Researcher: What surface does this nanobody cover on its target, the bacterial UPF0102 protein GCM10007966_14210?

The target sequence is: MSQQIGFAAEEEAKEHLISQGLKLIETNYRSKLGEIDLIMRDKDYLVFIEVRARASKAYGGALASVNYQKQQKLIKTALFYLMQKKIHHNLPIRFDVVSLEGKPYQINWIKNAFGVGL

The starting nanobody is: QWQLVESGGGLVQAGGSLRLSCTASGFTINDHLMGWYRQTAGNEREWVAWILFETITNYADSVKGRFTISRDNAKNTVYLQMNSLKPEDTAVYYCAASVFDLGEPLLKTYWGQGTPVTVSS

Computed backbone of the complex, before any changes:
């Protein structure tokens, strides 16, 4: 997948979420455990966001799930982020998926996309 | 009930060593971010060290090279080996587990009750 397509999709996801009232904290967080595309605040929630883009409108998989391995990697990376920021209290947090599909991009924002998995 | 129980604190002379233990019950430590924090009177809890999974560790600059965090998954226990202790290390030491509860959703942190450490001059 082209890196330039990924950057354009992430920028569009970011702009969409800002228009919906979220506040940006950080983009493209990188760590030895993995990466997080967007970190934002939605009211009291700290939100970790995976952005997915597809050039075609063939869908289902993008909206249906992030596979278990990817979910676990994102969760682990978010834990690392919080420890680096010295956040050790109970904190409202959420994992969202934003998918962008087709031309022009159709945006689908799935809040709390990982659900109960513990 | 999820519980964390610390032990191993006490009085030690400067330059000495202590090993703190933290045994978890009600959950397994394998999948969680485990850590040690410390607190002196009138101050917020200060992060000391954390361990993620078996091999990923990090330390506060003030303890780097002197303290080692480790774990024994079979005993469901996390350790903090504290060497070359200084009076500044005097604090109540707390074990912590940080867990995402995806259902509510929120990050929960479970704390032990703490084990006091006093380092005398």
């Amino acid at each position: 997948m082209s890196q330039q397509i990924g950057f354009a999709a992430e920028e569009e996801a970011k702009e969409h979420l800002i228009s919906q009232g979220l506040k940006l904290i950080e983009t493209n967080y990188r760590s030895k455990l993995g990466e997080i595309d967007l970190i934002m605040r939605d009211k009291d929630y700290l939100v970790f966001i995976e952005v997915r883009a597809r050039a075609s409108k063939a869908y289902g998989g993008a909206l249906a799930s992030v596979n278990y391995q990817k979910q676990q990697k994102l969760i682990k990376t978010a834990l690392f982020y919080l420890m680096q920021k010295k956040i050790h209290h109970n904190l409202p947090i959420r994992f969202d998926v934003v998918s962008l599909e087709g031309k022009p991009y159709q945006i689908n924002w799935i809040k709390n996309a990982f659900g109960v998995g513990l | 009930q999820w519980q964390l129980v610390e032990s191993g604190g006490g009085l030690v002379q400067a330059g000495g060593s202590l090993r703190l233990s933290c045994t978890a019950s009600g959950f397994t430590i394998n999948d969680h971010l485990m850590g040690w924090y410390r607190q002196t009177a009138g101050n917020e809890r200060e992060w000391v060290a954390w361990i993620l999974f078996e091999t990923i560790t990090n330390y506060a600059d003030s303890v780097k090279g002197r303290f080692t965090i480790s774990r024994d998954n079979a005993k469901n226990t996390v350790y903090l080996q504290m060497n070359s202790l200084k009076p500044e290390d005097t604090a109540v030491y707390y074990c912590a587990a940080s867990v995402f509860d995806l259902g509510e959703p929120l990050l929960k942190t479970y704390w032990g009750q703490g084990t006091p450490v006093t380092v005398s001059s």

Modeller: It covers a helix bearing target Leu79, Phe80, Leu82 and Met83, the loop that follows, and a strand from Leu91 to Phe95. Much of this surface is hydrophobic. The binder's CDR2 lies against the helix, while CDR3 reaches both helix and strand. All structures and binding effects here are computed, not measured. Numbering runs sequentially along each chain, with no antibody scheme.

Researcher: The first candidate swaps leucine 107 to methionine in CDR3. What happens?

Modeller: Binder Leu107 rests against target Leu82 and Ile93, and its backbone hydrogen-bonds to that of target Leu91. The swap is expected to reduce affinity sharply. No reliable pose emerges, but the longer, more flexible methionine may fit poorly between helix and strand.

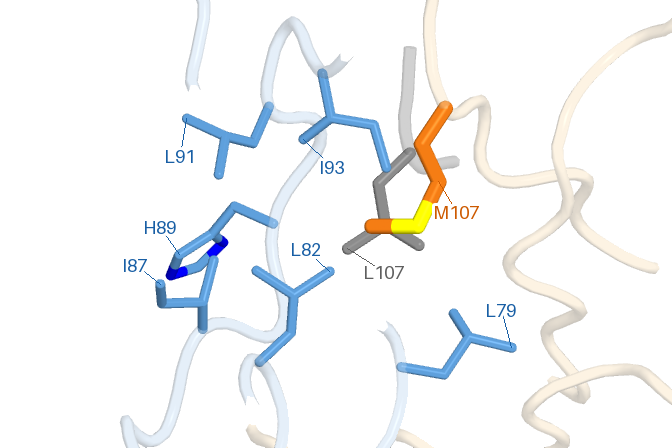
Leucine 107 to methionine, with the old side chain gray, the new one orange, and target residues including Leu82 and Ile93 blue. These views use one predicted model apiece and draw its polar contacts as dashes; the description keeps to bonds found in a majority of the models.

Researcher: What about phenylalanine 100 to arginine, also in CDR3?

Modeller: The ring contacts target Ile75, Leu79, Leu82, Ile93 and Phe95. Arginine is expected to reduce affinity greatly. Its placement is uncertain, though burying a charge among those hydrophobic side chains is probably costly.

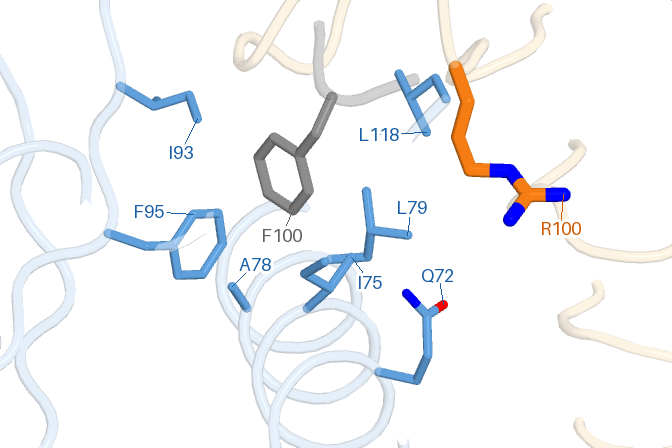
Phenylalanine 100 to arginine, overlaid on the earlier pose, with target Ile75, Leu79, Ile93 and Phe95.

Researcher: And leucine 107 to serine, beside target Leu82 and Ile93?

Modeller: A large reduction in affinity is expected, with no dependable pose. Small, polar serine likely cannot replace leucine's hydrophobic contact.

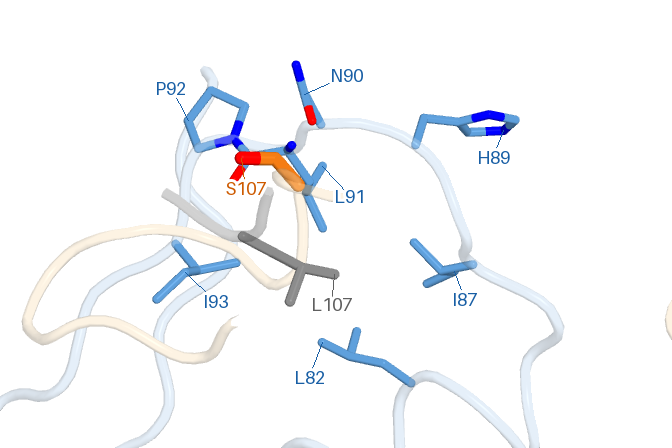
Leucine 107 to serine, overlaid on the earlier pose, with target Leu82, Leu91 and Ile93.

Researcher: In CDR2, how does leucine 52 to valine fare?

Modeller: That leucine only grazes target Leu33 and Lys76. Valine is expected to reduce affinity. The binding arrangement is unresolved, and such light starting contacts do not explain the loss.

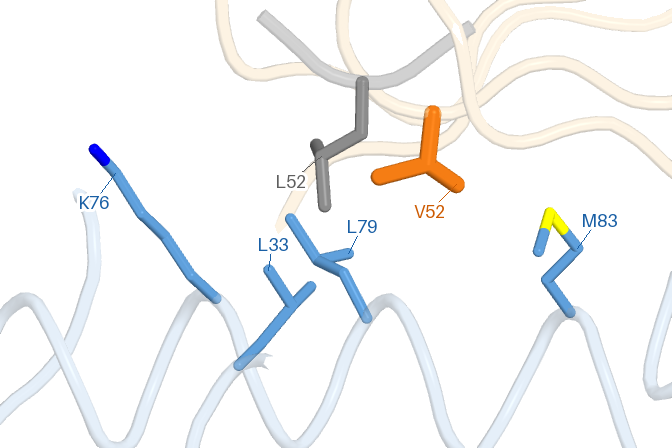
Leucine 52 to valine, with target Leu33, Lys76, Leu79 and Met83.

Researcher: What does leucine 106 to glycine do in CDR3?

Modeller: The leucine brushes target Leu91, Pro92 and Ile93. This swap is expected to reduce affinity, and its contacts cannot be assigned. Glycine may loosen the backbone next to binder Leu107.

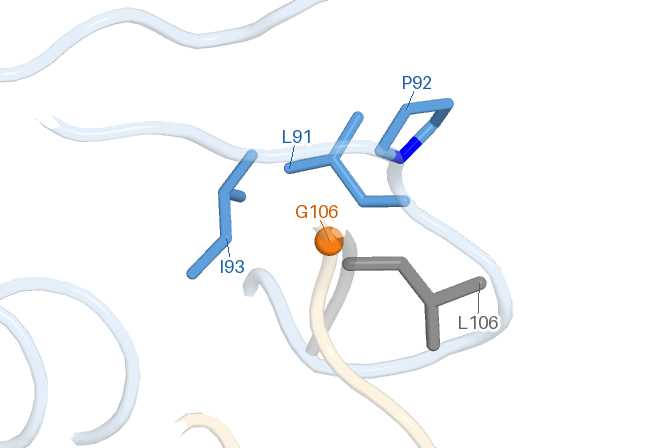
Leucine 106 to glycine, with target Leu91, Pro92 and Ile93.

Researcher: And leucine 106 to isoleucine, along that same strand?

Modeller: Predicted affinity is about unchanged. Isoleucine settles against target Leu91 and Pro92, and binder Leu102 gains contact with target Gly117. The added contacts bring no evident benefit, so the swap is not kept.

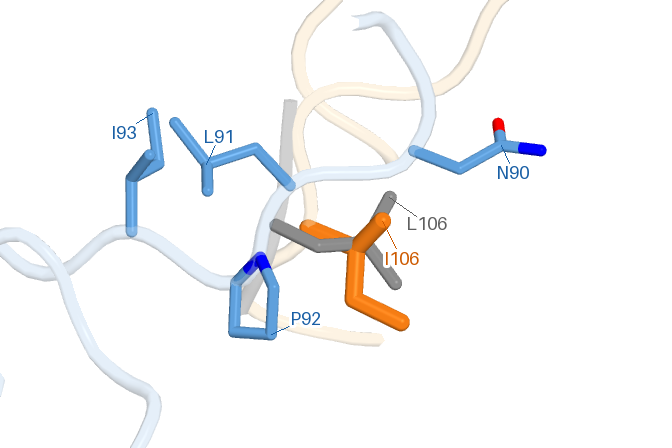
Leucine 106 to isoleucine, with target Leu91, Pro92 and Ile93.

Researcher: What follows from leucine 107 to histidine, at the contact with target Leu82 and Ile93?

Modeller: It is expected to reduce affinity. The pose is unclear, but a polar ring plausibly suits those hydrophobic neighbours less well than leucine.

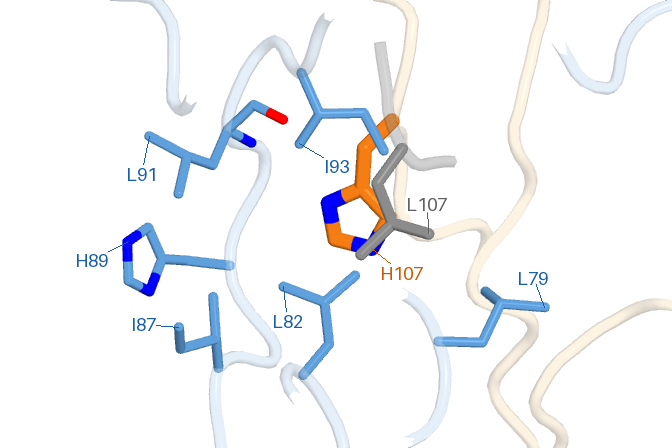
Leucine 107 to histidine, with target Leu82, Leu91 and Ile93.

Researcher: How about isoleucine 56 to glutamine in CDR2?

Modeller: The isoleucine leans on target Leu33. Affinity is expected to stay much the same. Glutamine hydrogen-bonds to target Lys32 and meets Phe80 and Met83. Binder Trp47 also gains target Lys86, and binder Trp50 gains target Ile87 and His88. These gains may merely offset the lost contact, and the starting design remains the current lead.

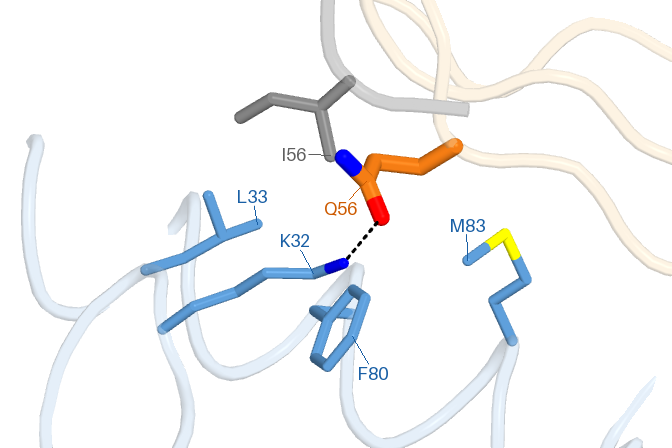
Isoleucine 56 to glutamine, with target Lys32, Leu33, Phe80 and Met83.

Researcher: What if the swap facing target Leu82 and Ile93 is leucine 107 to isoleucine?

Modeller: That is expected to reduce affinity steeply, leaving no trustworthy pose. The two residues are hydrophobic isomers, so shape probably matters: isoleucine branches closer to the backbone and might disturb the hydrogen bond to target Leu91.

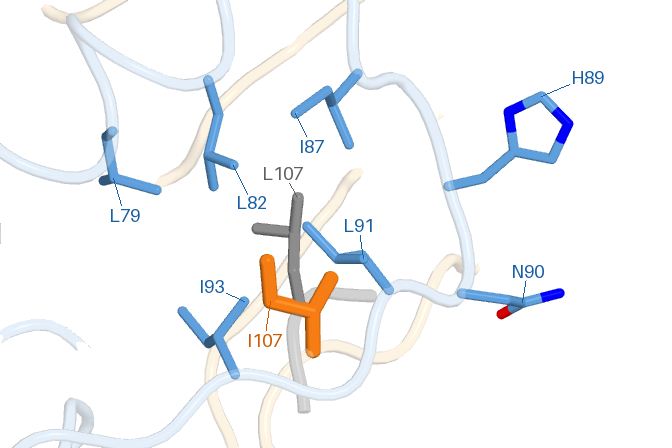
Leucine 107 to isoleucine, with target Leu82, Leu91 and Ile93.

Researcher: And aspartate 101 to threonine in CDR3?

Modeller: The aspartate makes no persistent contact with the target. Replacing it with threonine is expected to reduce affinity. The pose is uncertain and contacts offer no explanation, though aspartate might help shape the loop.

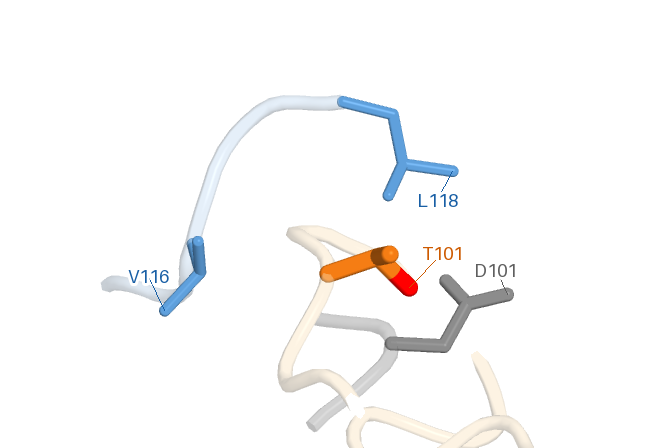
Aspartate 101 to threonine, with target Val116 and Leu118.

Researcher: What about phenylalanine 100 to isoleucine, where the ring meets target Ile75, Leu79, Leu82, Ile93 and Phe95?

Modeller: This is expected to enhance affinity greatly, and the candidate becomes the current lead. Isoleucine retains target Leu79, Ile93 and Phe95, while binder Leu102 takes over contact with target Ile75. Unlike arginine, it keeps the patch hydrophobic, and its smaller size may let the loop settle better.

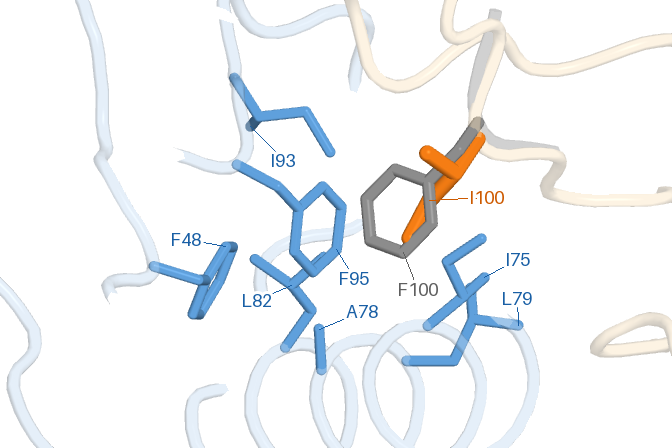
Phenylalanine 100 to isoleucine, with target Ile75, Leu79, Ile93 and Phe95.

Researcher: On that background, what does leucine 106 to alanine do, where leucine skims target Leu91, Pro92 and Ile93?

Modeller: It is expected to enhance affinity and is carried forward. Alanine touches the same residues just as lightly, while binder Trp50 gains target Leu82 and binder Ile56 gains target Met83. Alanine may shed unneeded bulk without glycine's floppiness, although the glycine and isoleucine candidates still carry binder Phe100, so the comparison is imperfect.

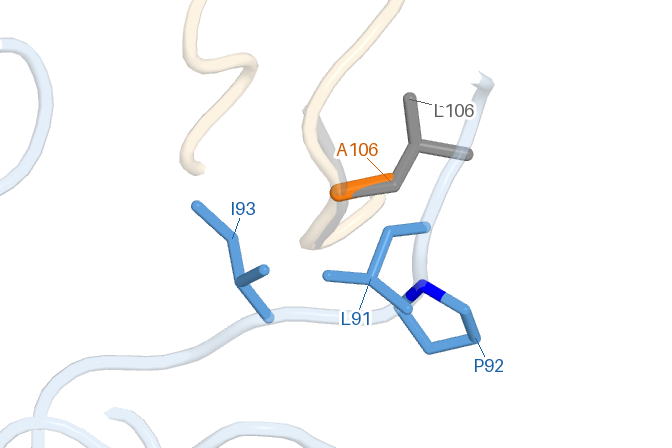
Leucine 106 to alanine, with target Leu91, Pro92 and Ile93.

Researcher: And next door, leucine 107 to alanine, against target Leu82 and Ile93?

Modeller: Expected affinity falls sharply, so leucine stays. No pose is convincing, but a lone methyl group probably leaves a gap between those target side chains.

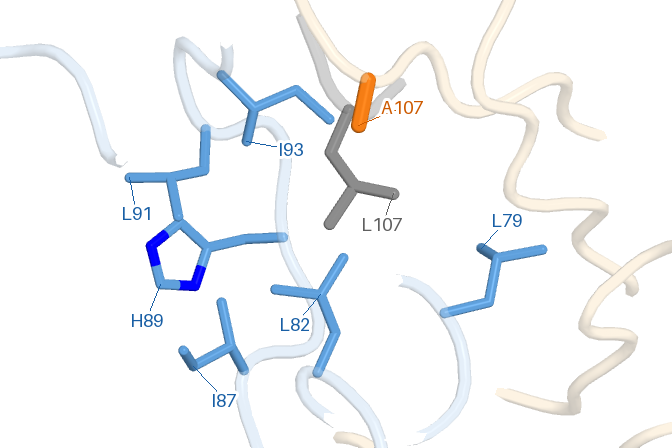
Leucine 107 to alanine, with target Leu82, Leu91 and Ile93.

Researcher: How does asparagine 58 to leucine fare in CDR2?

Modeller: In the current lead, the asparagine makes only glancing contact with target Met83, Gln84 and Lys86. Leucine is expected to enhance affinity, and it is kept. It nestles against target Met83 and Lys86, likely favoured by methionine's nonpolar side chain and lysine's hydrocarbon stem. That apparently outweighs losing binder Trp50's contact with target Leu82 and binder Thr109's hydrogen bond to the backbone of target His88.

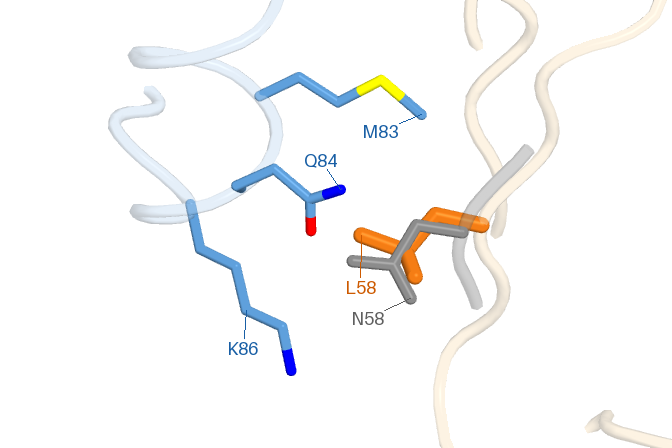
Asparagine 58 to leucine, with target Met83, Gln84 and Lys86.

Researcher: With that leucine against target Met83 and Lys86, what about leucine 58 to isoleucine?

Modeller: Essentially no change in affinity is expected, and the current lead stands. Isoleucine reaches the same partners, suggesting that branching matters less here than at binder position 107.

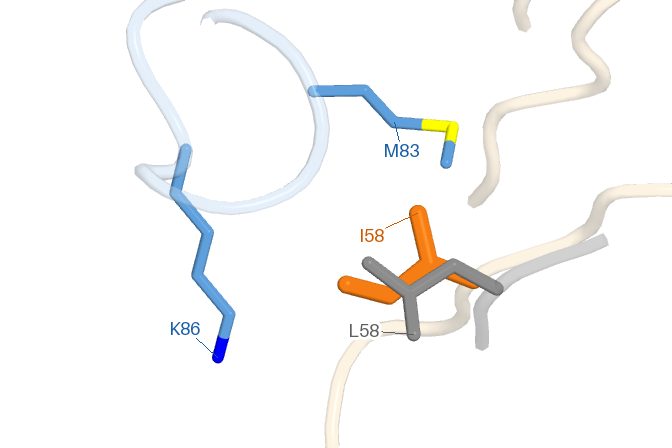
Leucine 58 to isoleucine, with target Met83 and Lys86.

Researcher: And phenylalanine 53 to arginine in CDR2?

Modeller: The ring lies against target Leu33 and Lys76. Predicted affinity holds roughly steady, and the swap is not adopted. Arginine keeps only target Leu33, which binder Leu52 now also contacts. This site may be exposed enough to leave the charge in water.

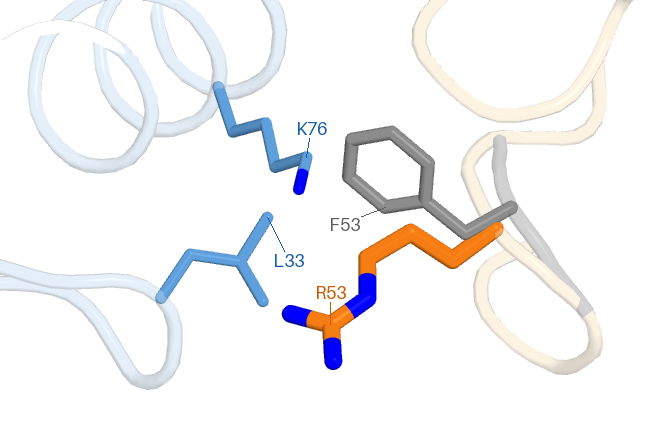
Phenylalanine 53 to arginine, with target Leu33 and Lys76.

Researcher: Which design comes out best overall?

Modeller: The one combining phenylalanine 100 to isoleucine, leucine 106 to alanine and asparagine 58 to leucine. Together they are expected to enhance affinity greatly over the start, and the interface is predicted with confidence.

Its sequence is: QWQLVESGGGLVQAGGSLRLSCTASGFTINDHLMGWYRQTAGNEREWVAWILFETITLYADSVKGRFTISRDNAKNTVYLQMNSLKPEDTAVYYCAASVIDLGEPALKTYWGQGTPVTVSS

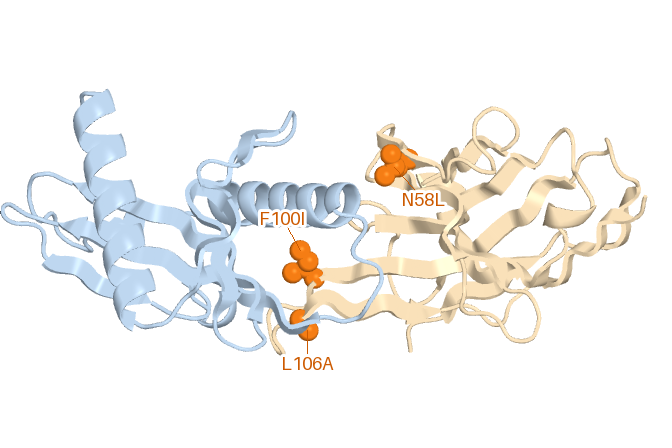
The whole final complex, with the target pale blue, the binder pale orange and the changed side chains as orange spheres.

Researcher: So what does this target want from a binder?

Modeller: The predictions favour carefully shaped hydrophobic side chains between its helix and strand. Binder Leu107 meets target Leu82, Leu91 and Ile93, forms a backbone hydrogen bond with the strand, and outperforms every replacement tried. Binder position 100 favours compact isoleucine against target Ile75, Leu79, Ile93 and Phe95, with binder Leu102 and Pro105 extending the contact.

In CDR2, binder Trp50, Leu52, Ile56 and Leu58 gather around target Met83, and either leucine or isoleucine serves at 58. Binder position 106 favours small alanine, while 53 tolerates arginine and 56 glutamine.

The predictions argue against replacing binder Leu107, even with its isomer, and against arginine at 100. They also disfavour glycine at 106, valine at 52 and threonine at 101, so a binder residue with little or no target contact is not necessarily free to change.